# Reading a Helical Binder Against an SCP2 Domain

The target is an SCP2 domain-containing protein from Streptosporangiales, and the sequence shown may be one domain of it. SCP2 domains are best known for binding lipids. The binder is a minibinder of 69 residues, and it meets the target with two helices.

Target sequence: MATVEQCREALQILTGRLGEMNPQARASYFGNRSISCHVTDLGVTFITRIADDGAEPVREMAPDEPPADIGLAAKSDDVLSLAATPANIARMWMAGRVKVHASMRDLLALRRLL

Starting binder sequence: SSEEKEREIERIIRELQRALEEIEEVFEEFERREGGLSEEEVKEFAEKLATLAFHIIFLIAELAALMNQ

The site is largely greasy. Target residues L14, L18, I89, M104, L107 and L108 offer nonpolar surface, W93 adds an aromatic face, and charged residues such as R111 sit among them. In the starting model, binder helix 1 lays F27 on L107, L108 and R111, while E24 and E31 form salt bridges with R111. Helix 2 brings L49 to M104 and L107, T51 to A90 and W93, and F54 and F58 to the nonpolar surface around I89.

Both the structures and the shifts in binding described here are computed, not measured in a laboratory. Whether any of these designs truly binds is unknown.

Each variant below is compared with the parent sequence, meaning the best design so far. As you read each question, try to answer it before going on.

## 1. E28V and L49F

What happens when E28 on helix 1 becomes valine and L49 on helix 2 becomes phenylalanine?

Prediction: this variant is expected to be a far weaker binder, so the parent sequence stays as it was. In the parent, L49 packs against the target's M104 and L107, while E28 only grazes R111. With both changes in place, the model no longer settles on a trustworthy arrangement. One possible reason is that the larger ring at 49 does not fit where leucine did, but the pair was tried together and neither change can be singled out.

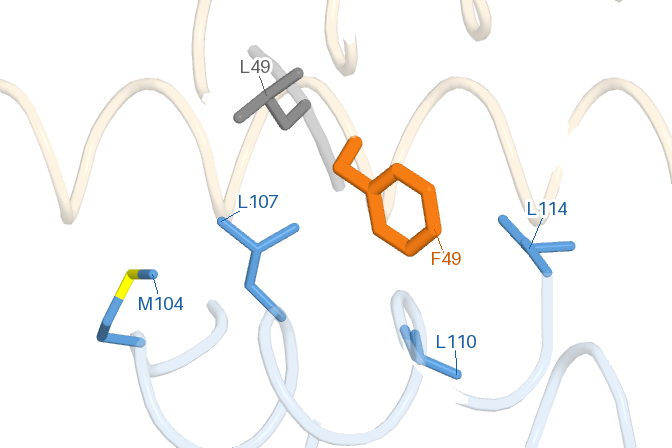
L49F in close-up with the target's M104, L107, L110 and L114; the old side chain is gray, the new one orange and the target residues blue. The close-ups each come from a single predicted structure, whose polar contacts are dashed; some don't hold up in repeat predictions, and the text doesn't count them.

## 2. A61D

What does a negative charge do at A61, toward the far end of helix 2?

Prediction: a plain gain in affinity, and A61D is carried into the parent sequence. A61 has no lasting contact with the target, whereas D61 forms a salt bridge with the target's R17. The likely reason is simple charge pairing, acid against base. Elsewhere the model shifts a little: A50 loses its contact with V100, V42 gains one with M104, and E47 gains one with V100. Since this is a single change, the predicted gain belongs to it.

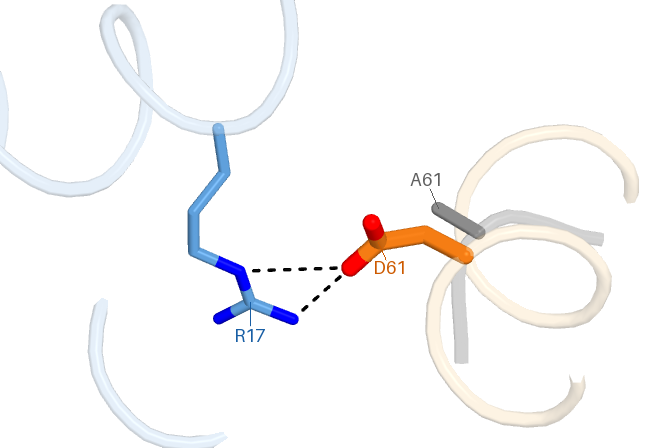
A61D in close-up, with the target's R17.

## 3. A46E and A65R

Two alanines on helix 2 become charged: A46 turns into glutamate and A65 into arginine. Does the interface welcome them?

Prediction: affinity is expected to rise by a large margin, and both changes join the parent sequence. A46 touches only the target's M104. E46 packs on S103, M104 and L107, and its side chain also hydrogen-bonds to the backbone of M104. R65 is odder, since it packs on the target's R17 even though both are positively charged. The new hydrogen bond at 46 may well help, but the two changes arrived together and the credit cannot be divided.

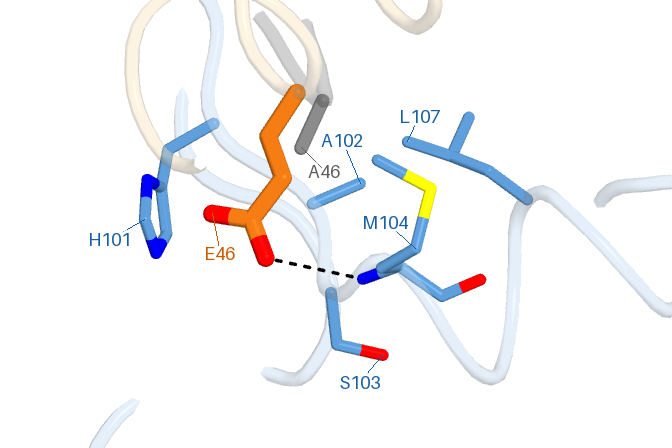
A46E in close-up, with the target's H101, A102, S103, M104 and L107.

## 4. F27Y and E31W

On helix 1, F27 gains a hydroxyl as tyrosine, and E31 gives up its charge to become tryptophan. Is that a fair trade?

Prediction: a large loss, so the parent sequence is kept. Y27 holds on to the packing F27 had with the target's L107, L108 and R111, and even adds a side-chain hydrogen bond to the backbone of L107. At 31, though, the salt bridge with R111 disappears and W31 packs on L108 instead. The loss of that charge pair is a plausible cause, though the two changes were not tested apart.

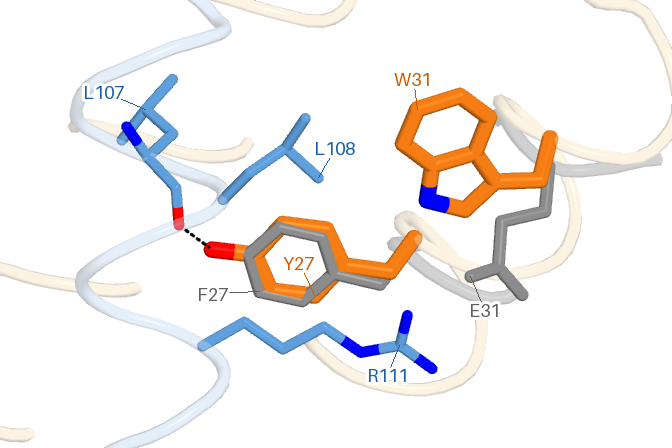
F27Y and E31W in close-up, with the target's L107, L108 and R111.

## 5. F58V

F58 lies in the second half of helix 2. How much of its aromatic ring is needed?

Prediction: expected affinity is about level with the parent sequence, which is retained. F58 packs on the target's L18, P86, A87 and I89, while the smaller V58 keeps only P86 and A87. Nearby, T51 and H55 pick up contacts with I89, although F54 lets go of I70 and V100. Perhaps the neighbors make up for the missing ring, since valine is still nonpolar and suits this greasy patch.

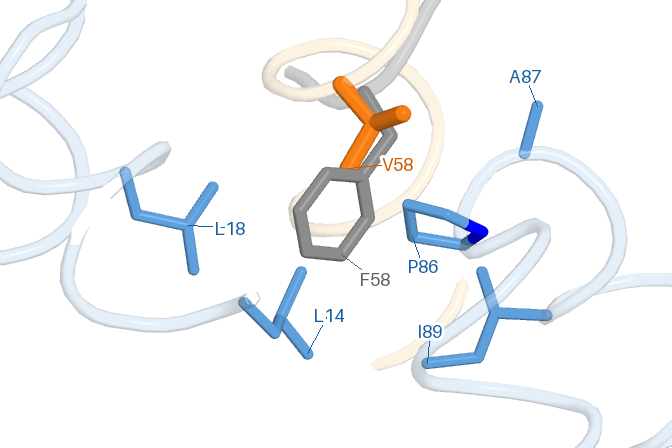
F58V in close-up, with the target's L14, L18, P86, A87 and I89.

## 6. E15Q

What if E15 on helix 1 loses its charge but keeps nearly the same shape, as glutamine?

Prediction: no real change in binding is expected, and the parent sequence stands. Neither E15 nor Q15 has a steady contact with the target. A side chain that takes no part in the interface would be expected to have little say in it, which fits this result.

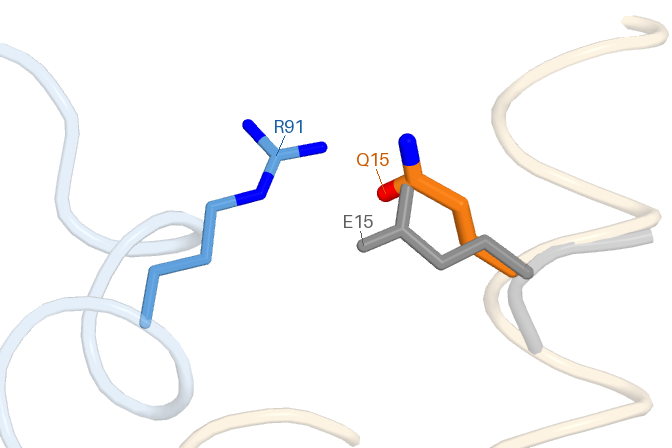
E15Q in close-up, with the target's R91.

## 7. H55L and I57M

Helix 2 now takes two changes close together: H55 to leucine and I57 to methionine. Can the helix do without its histidine?

Prediction: the variant is expected to bind about as well as the parent sequence, which remains in place. The side chain of H55 hydrogen-bonds to the backbone of the target's A87 and packs on A90, while L55 simply packs on A87. M57 keeps I57's contacts with M21, Y29 and F30 and adds L18. The extra nonpolar contact may offset the lost hydrogen bond, though a balance between two changes is hard to read with certainty.

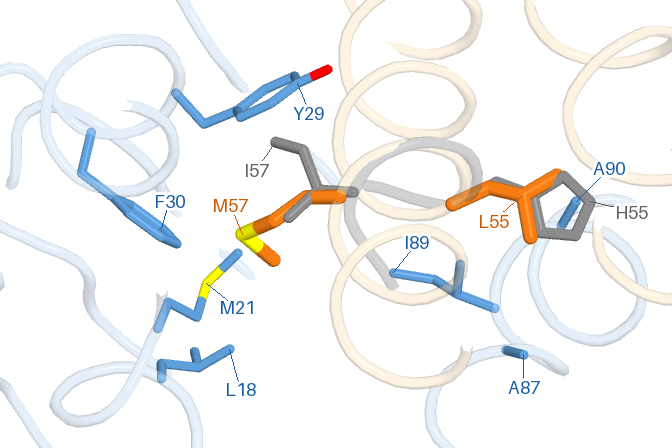
H55L and I57M in close-up, with the target's L18, M21, Y29, F30, A87, I89 and A90.

## 8. E46L and F58W

Now E46 becomes leucine while F58 grows into tryptophan, both on helix 2. Would more nonpolar surface help?

Prediction: a steep drop in affinity, and the parent sequence is unchanged. In the parent, E46 packs on the target's S103, M104 and L107 and hydrogen-bonds to the M104 backbone, and F58 covers L18, P86, A87 and I89. The variant gives no dependable binding model, so its new contacts cannot be read. Leucine cannot make the side-chain hydrogen bond of E46, which may contribute, but the larger ring at 58 is an equally open suspect.

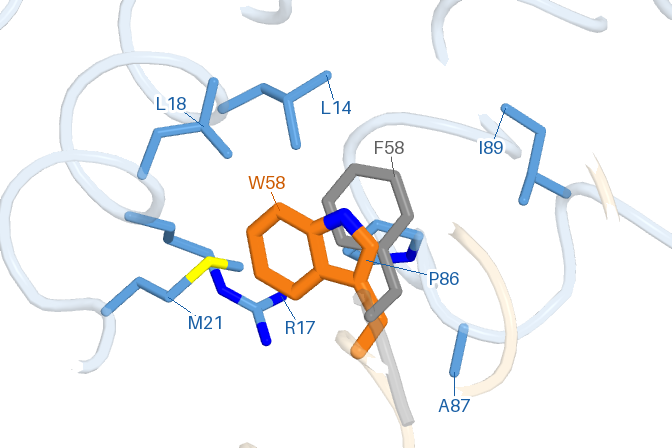
F58W in close-up, with the target's L14, R17, L18, M21, P86, A87 and I89.

## 9. F30K and I57L

F30 on helix 1 becomes a charged lysine, and I57 on helix 2 becomes leucine, its close relative. Which way does binding go?

Prediction: the variant is expected to be a much weaker binder, so the parent sequence carries on. F30 packs on the target's M104, and K30 finds no lasting partner. L57 keeps all three of I57's contacts, with M21, Y29 and F30. The contacts therefore point toward position 30, where a charged side chain is a poor stand-in for a nonpolar ring beside methionine. That remains an inference, because the changes were paired.

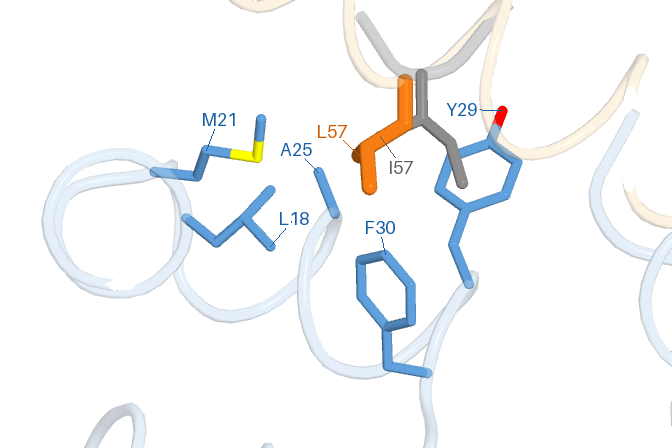
I57L in close-up, with the target's L18, M21, A25, Y29 and F30.

## 10. F30P and F45Y

What if F30 becomes proline instead, while F45 on helix 2 becomes tyrosine?

Prediction: again a large loss, with the parent sequence kept. P30 has no steady contact in place of F30's packing on the target's M104. Y45 does pack on M104, which F45 only brushed. Meanwhile the salt bridge between E31 and R111 is gone, as are the contacts of I23 with L114 and of E46 with S103. Proline tends to break helices, which could explain the wider disturbance, though F45Y cannot be cleared.

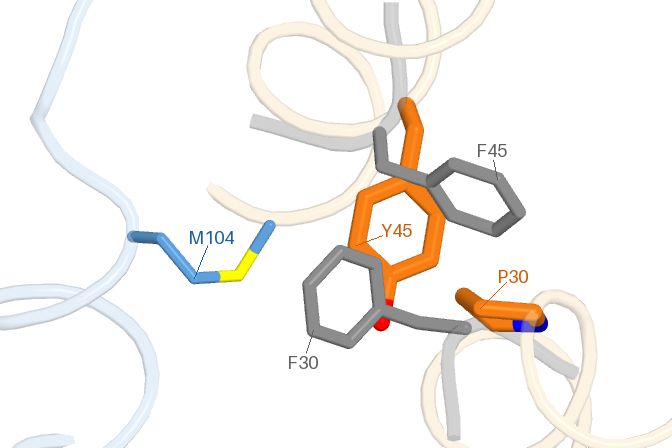
F30P and F45Y in close-up, with the target's M104.

## 11. R65W

R65 sits near the end of helix 2. Does it matter if its positive charge is swapped for a large aromatic ring?

Prediction: hardly any shift in affinity, and the parent sequence is retained. R65 packs on the target's R17 despite the like charges, while W65 makes no steady contact. I56 gains packing on L114, but I23 loses its own contact there and I57 loses M21. Giving up a contact between two like charges may cost little, which would fit the level result.

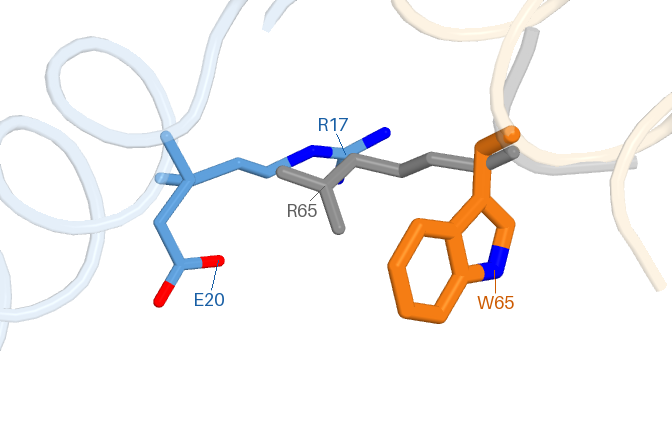
R65W in close-up, with the target's R17 and E20.

## 12. A50W and T51D

Two neighbors in the middle of helix 2 change at once: A50 becomes tryptophan and T51 becomes aspartate. Is there room for both?

Prediction: binding is expected to weaken greatly, and the parent sequence stays put. A50 is a small residue packed on the target's V100, and T51 packs on A90 and W93. With the changes made, the model yields no pose worth trusting. Tryptophan is far larger than alanine and may simply not fit, while a charge at 51 would face nonpolar neighbors. Either could be responsible.

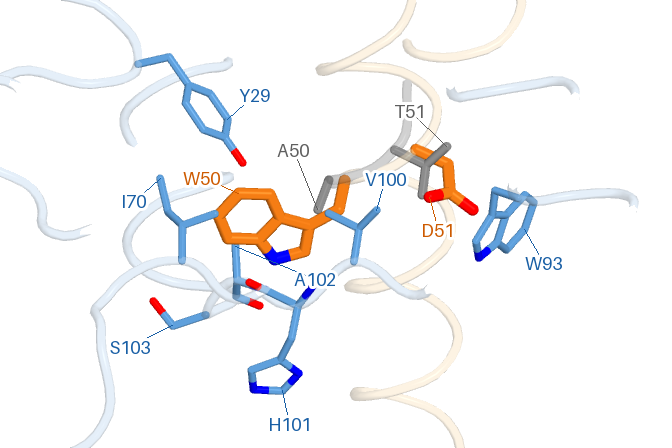
A50W and T51D laid onto the earlier design's pose, with the target's Y29, I70, W93, V100, H101, A102 and S103.

## 13. L59F

L59, on helix 2, just grazes the target's surface. What does a larger, aromatic side chain do here?

Prediction: a large loss in affinity, so the parent sequence is left alone. The contacts seem to say the opposite: L59 barely meets the target's A87, while F59 packs on it properly. They do not explain the result. As a single change, however, L59F does carry the predicted loss by itself.

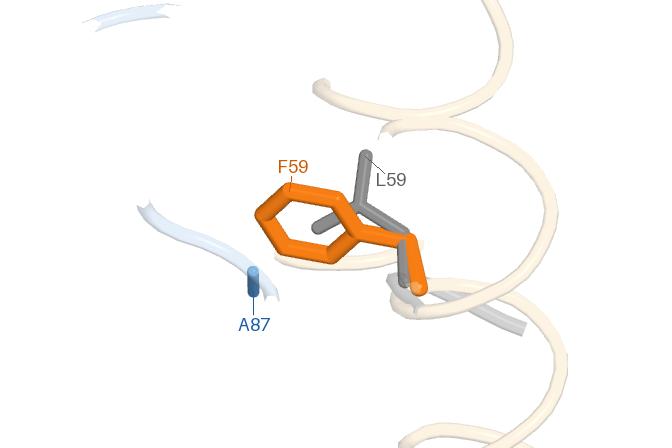
L59F in close-up, with the target's A87.

## 14. K48E and I60R

Helix 2 has K48 reversed in charge to glutamate and I60 exchanged for arginine. What follows?

Prediction: a plain gain, and both changes enter the parent sequence. E48 packs on the target's W93 just as K48 did. The clearer difference is at 60, where I60 has no lasting contact but R60 hydrogen-bonds to Y29 and packs on L114. L20 and I56 also reach L114, and R65 forms a salt bridge with E20, while I23 loses L114 and I57 loses M21. Arginine's long polar side chain may suit Y29, but the share owed to K48E is unknown.

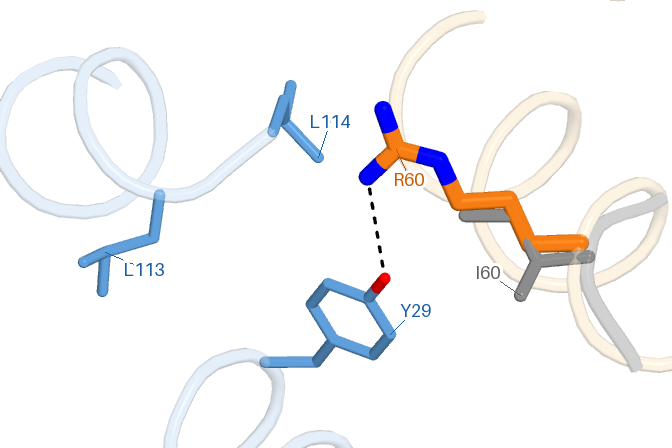
I60R in close-up, with the target's Y29, L113 and L114.

## 15. E28W and E48I

Two glutamates become nonpolar: E28 on helix 1 turns into tryptophan and E48 on helix 2 into isoleucine. Does the interface benefit?

Prediction: the variant is expected to be a weaker binder, by a plain margin, and the parent sequence holds. E28 barely meets the target's R111, while W28 packs on L108. I48 keeps the contact with W93. Yet F27 loses its packing on both L107 and L108. Perhaps the bulky W28 crowds F27 off that surface, though E48I cannot be ruled out.

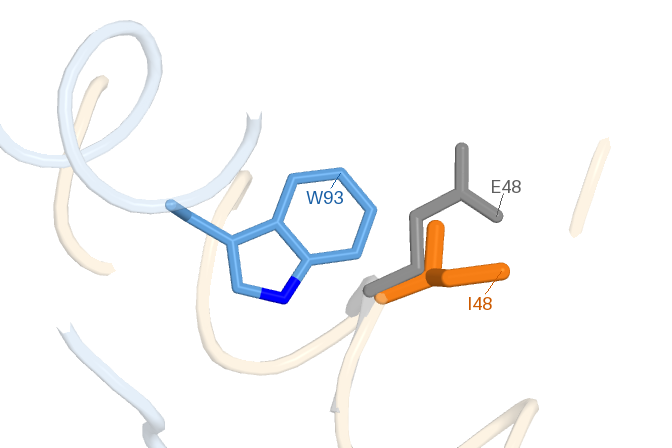
E48I in close-up, with the target's W93.

## 16. R18L

R18 sits on helix 1. What changes if it becomes leucine?

Prediction: affinity is expected to stay essentially level, and the parent sequence is not replaced. Neither R18 nor L18 of the binder holds a steady contact with the target. As the side chain stands apart from the interface, its charge probably counts for little in binding.

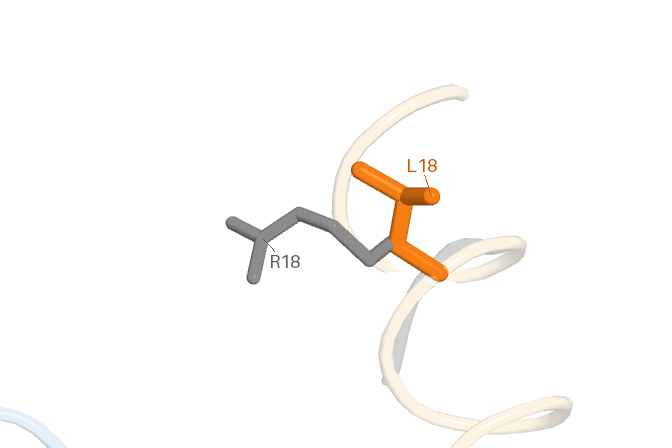
R18L in close-up; no target residue is close enough to be drawn.

## 17. F27I and E31D

F27 and E31 on helix 1 both shrink, to isoleucine and aspartate. Is keeping the general character of each side chain enough?

Prediction: a severe loss, with the parent sequence kept. F27 packs on the target's L107, L108 and R111, but I27 scarcely reaches R111. D31 still carries a negative charge, yet it has lost the salt bridge to R111, and so has E24. Aspartate is shorter than glutamate and may fall short of its partner. The smaller side chain at 27 could matter just as much.

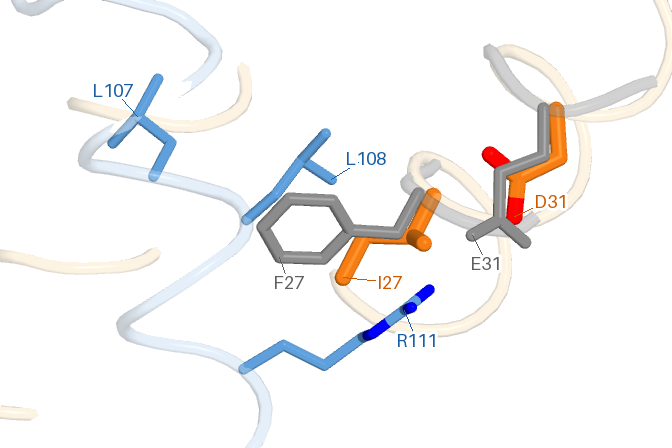
F27I and E31D in close-up, with the target's L107, L108 and R111.

## 18. E46Y and H55W

On helix 2, E46 becomes tyrosine and H55 becomes tryptophan. Can two aromatic rings take over?

Prediction: affinity is expected to fall sharply, and the parent sequence remains. E46 brings packing on the target's S103, M104 and L107 plus the hydrogen bond to M104's backbone. H55 brings a hydrogen bond to the backbone of A87 and packing on A90. No reliable pose emerges for the variant. Added bulk may be the trouble at one site or both, and this pairing cannot say which.

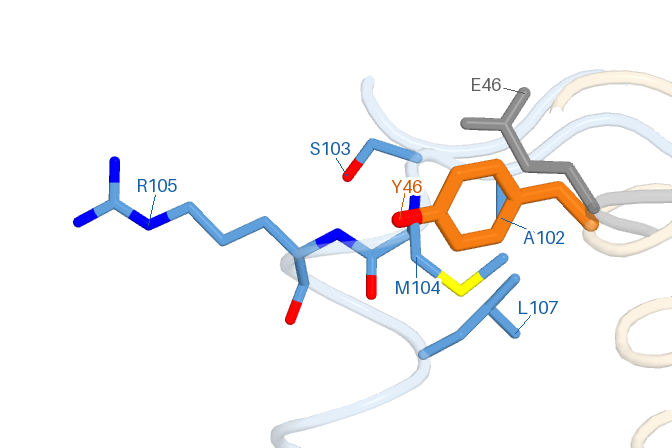
E46Y laid onto the earlier design's pose, with the target's A102, S103, M104, R105 and L107.

## 19. E46A and F54W

Finally, E46 is cut back to alanine, while F54, also on helix 2, becomes tryptophan. What do the two do together?

Prediction: a large loss, and the parent sequence is unchanged. A46 only skims the target's A102, M104 and L107, and the hydrogen bond to M104's backbone is gone. W54 keeps F30 and I89, gains Y29, L72 and a side-chain hydrogen bond to the backbone of P86, but gives up I70 and V100. R60 also loses its hydrogen bond to Y29. Losing the polar contact at 46 is a reasonable suspect, though F54W was never tested alone.

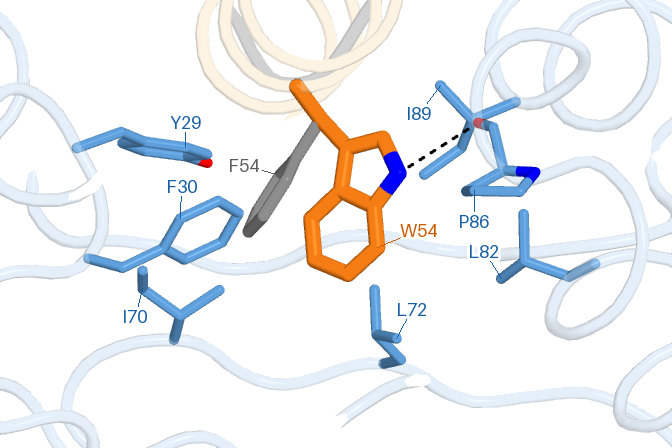
F54W in close-up, with the target's Y29, F30, I70, L72, L82, P86 and I89.

## The overall best

The best design is the parent sequence as it stands after K48E and I60R. It carries A46E, K48E, I60R, A61D and A65R, and it is predicted to bind far more strongly than the starting design.

Final binder sequence: SSEEKEREIERIIRELQRALEEIEEVFEEFERREGGLSEEEVKEFEEELATLAFHIIFLRDELARLMNQ

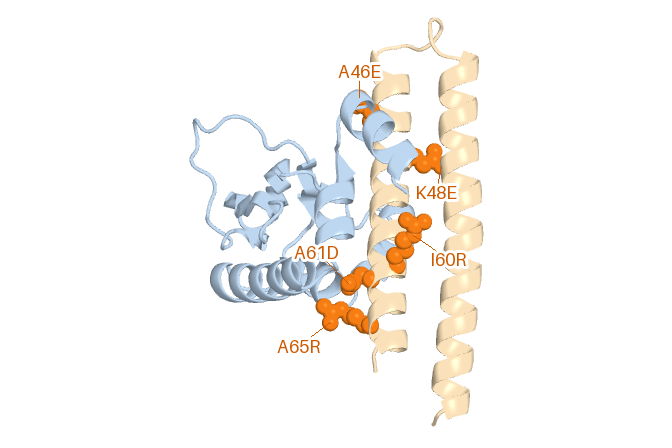
The whole final complex, with the target pale blue, the binder pale orange and the side chains that differ from the start shown as orange spheres.

## What this target wants from a binder

The predictions favor a nonpolar core with well-placed charges around it. On helix 1, F27 covers the target's L107 and L108, and F30 covers M104. Every variant that altered F30 is predicted to lose heavily, as is every one that altered F27, though always with a second change present. E24 and E31 answer the positive charge of R111. At 31, neither tryptophan nor the shorter aspartate kept the salt bridge, so glutamate is the safer choice.

On helix 2, position 46 favors glutamate, which reaches the backbone of M104. Leucine, tyrosine and alanine there all came with large predicted losses, again in pairs. Position 61 offers the cleanest lesson: an acid facing R17 is expected to help by itself. Arginine at 60 looks useful beside Y29 and L114, with some doubt because K48E came with it.

Small or medium nonpolar side chains suit much of the rest of this helix. Position 58 accepts valine as well as phenylalanine, and leucine at 55 is tolerated alongside methionine at 57. It seems wise to leave L49, A50, T51 and F54 alone, although their changes were never tested singly. Phenylalanine at 59 is best avoided, even though the contacts do not show why.

Extra bulk on the buried face of helix 2 is a risk, and more contacts do not always mean stronger predicted binding. Positions 15, 18 and 65 appear forgiving, so they are better places to adjust other properties than to seek affinity.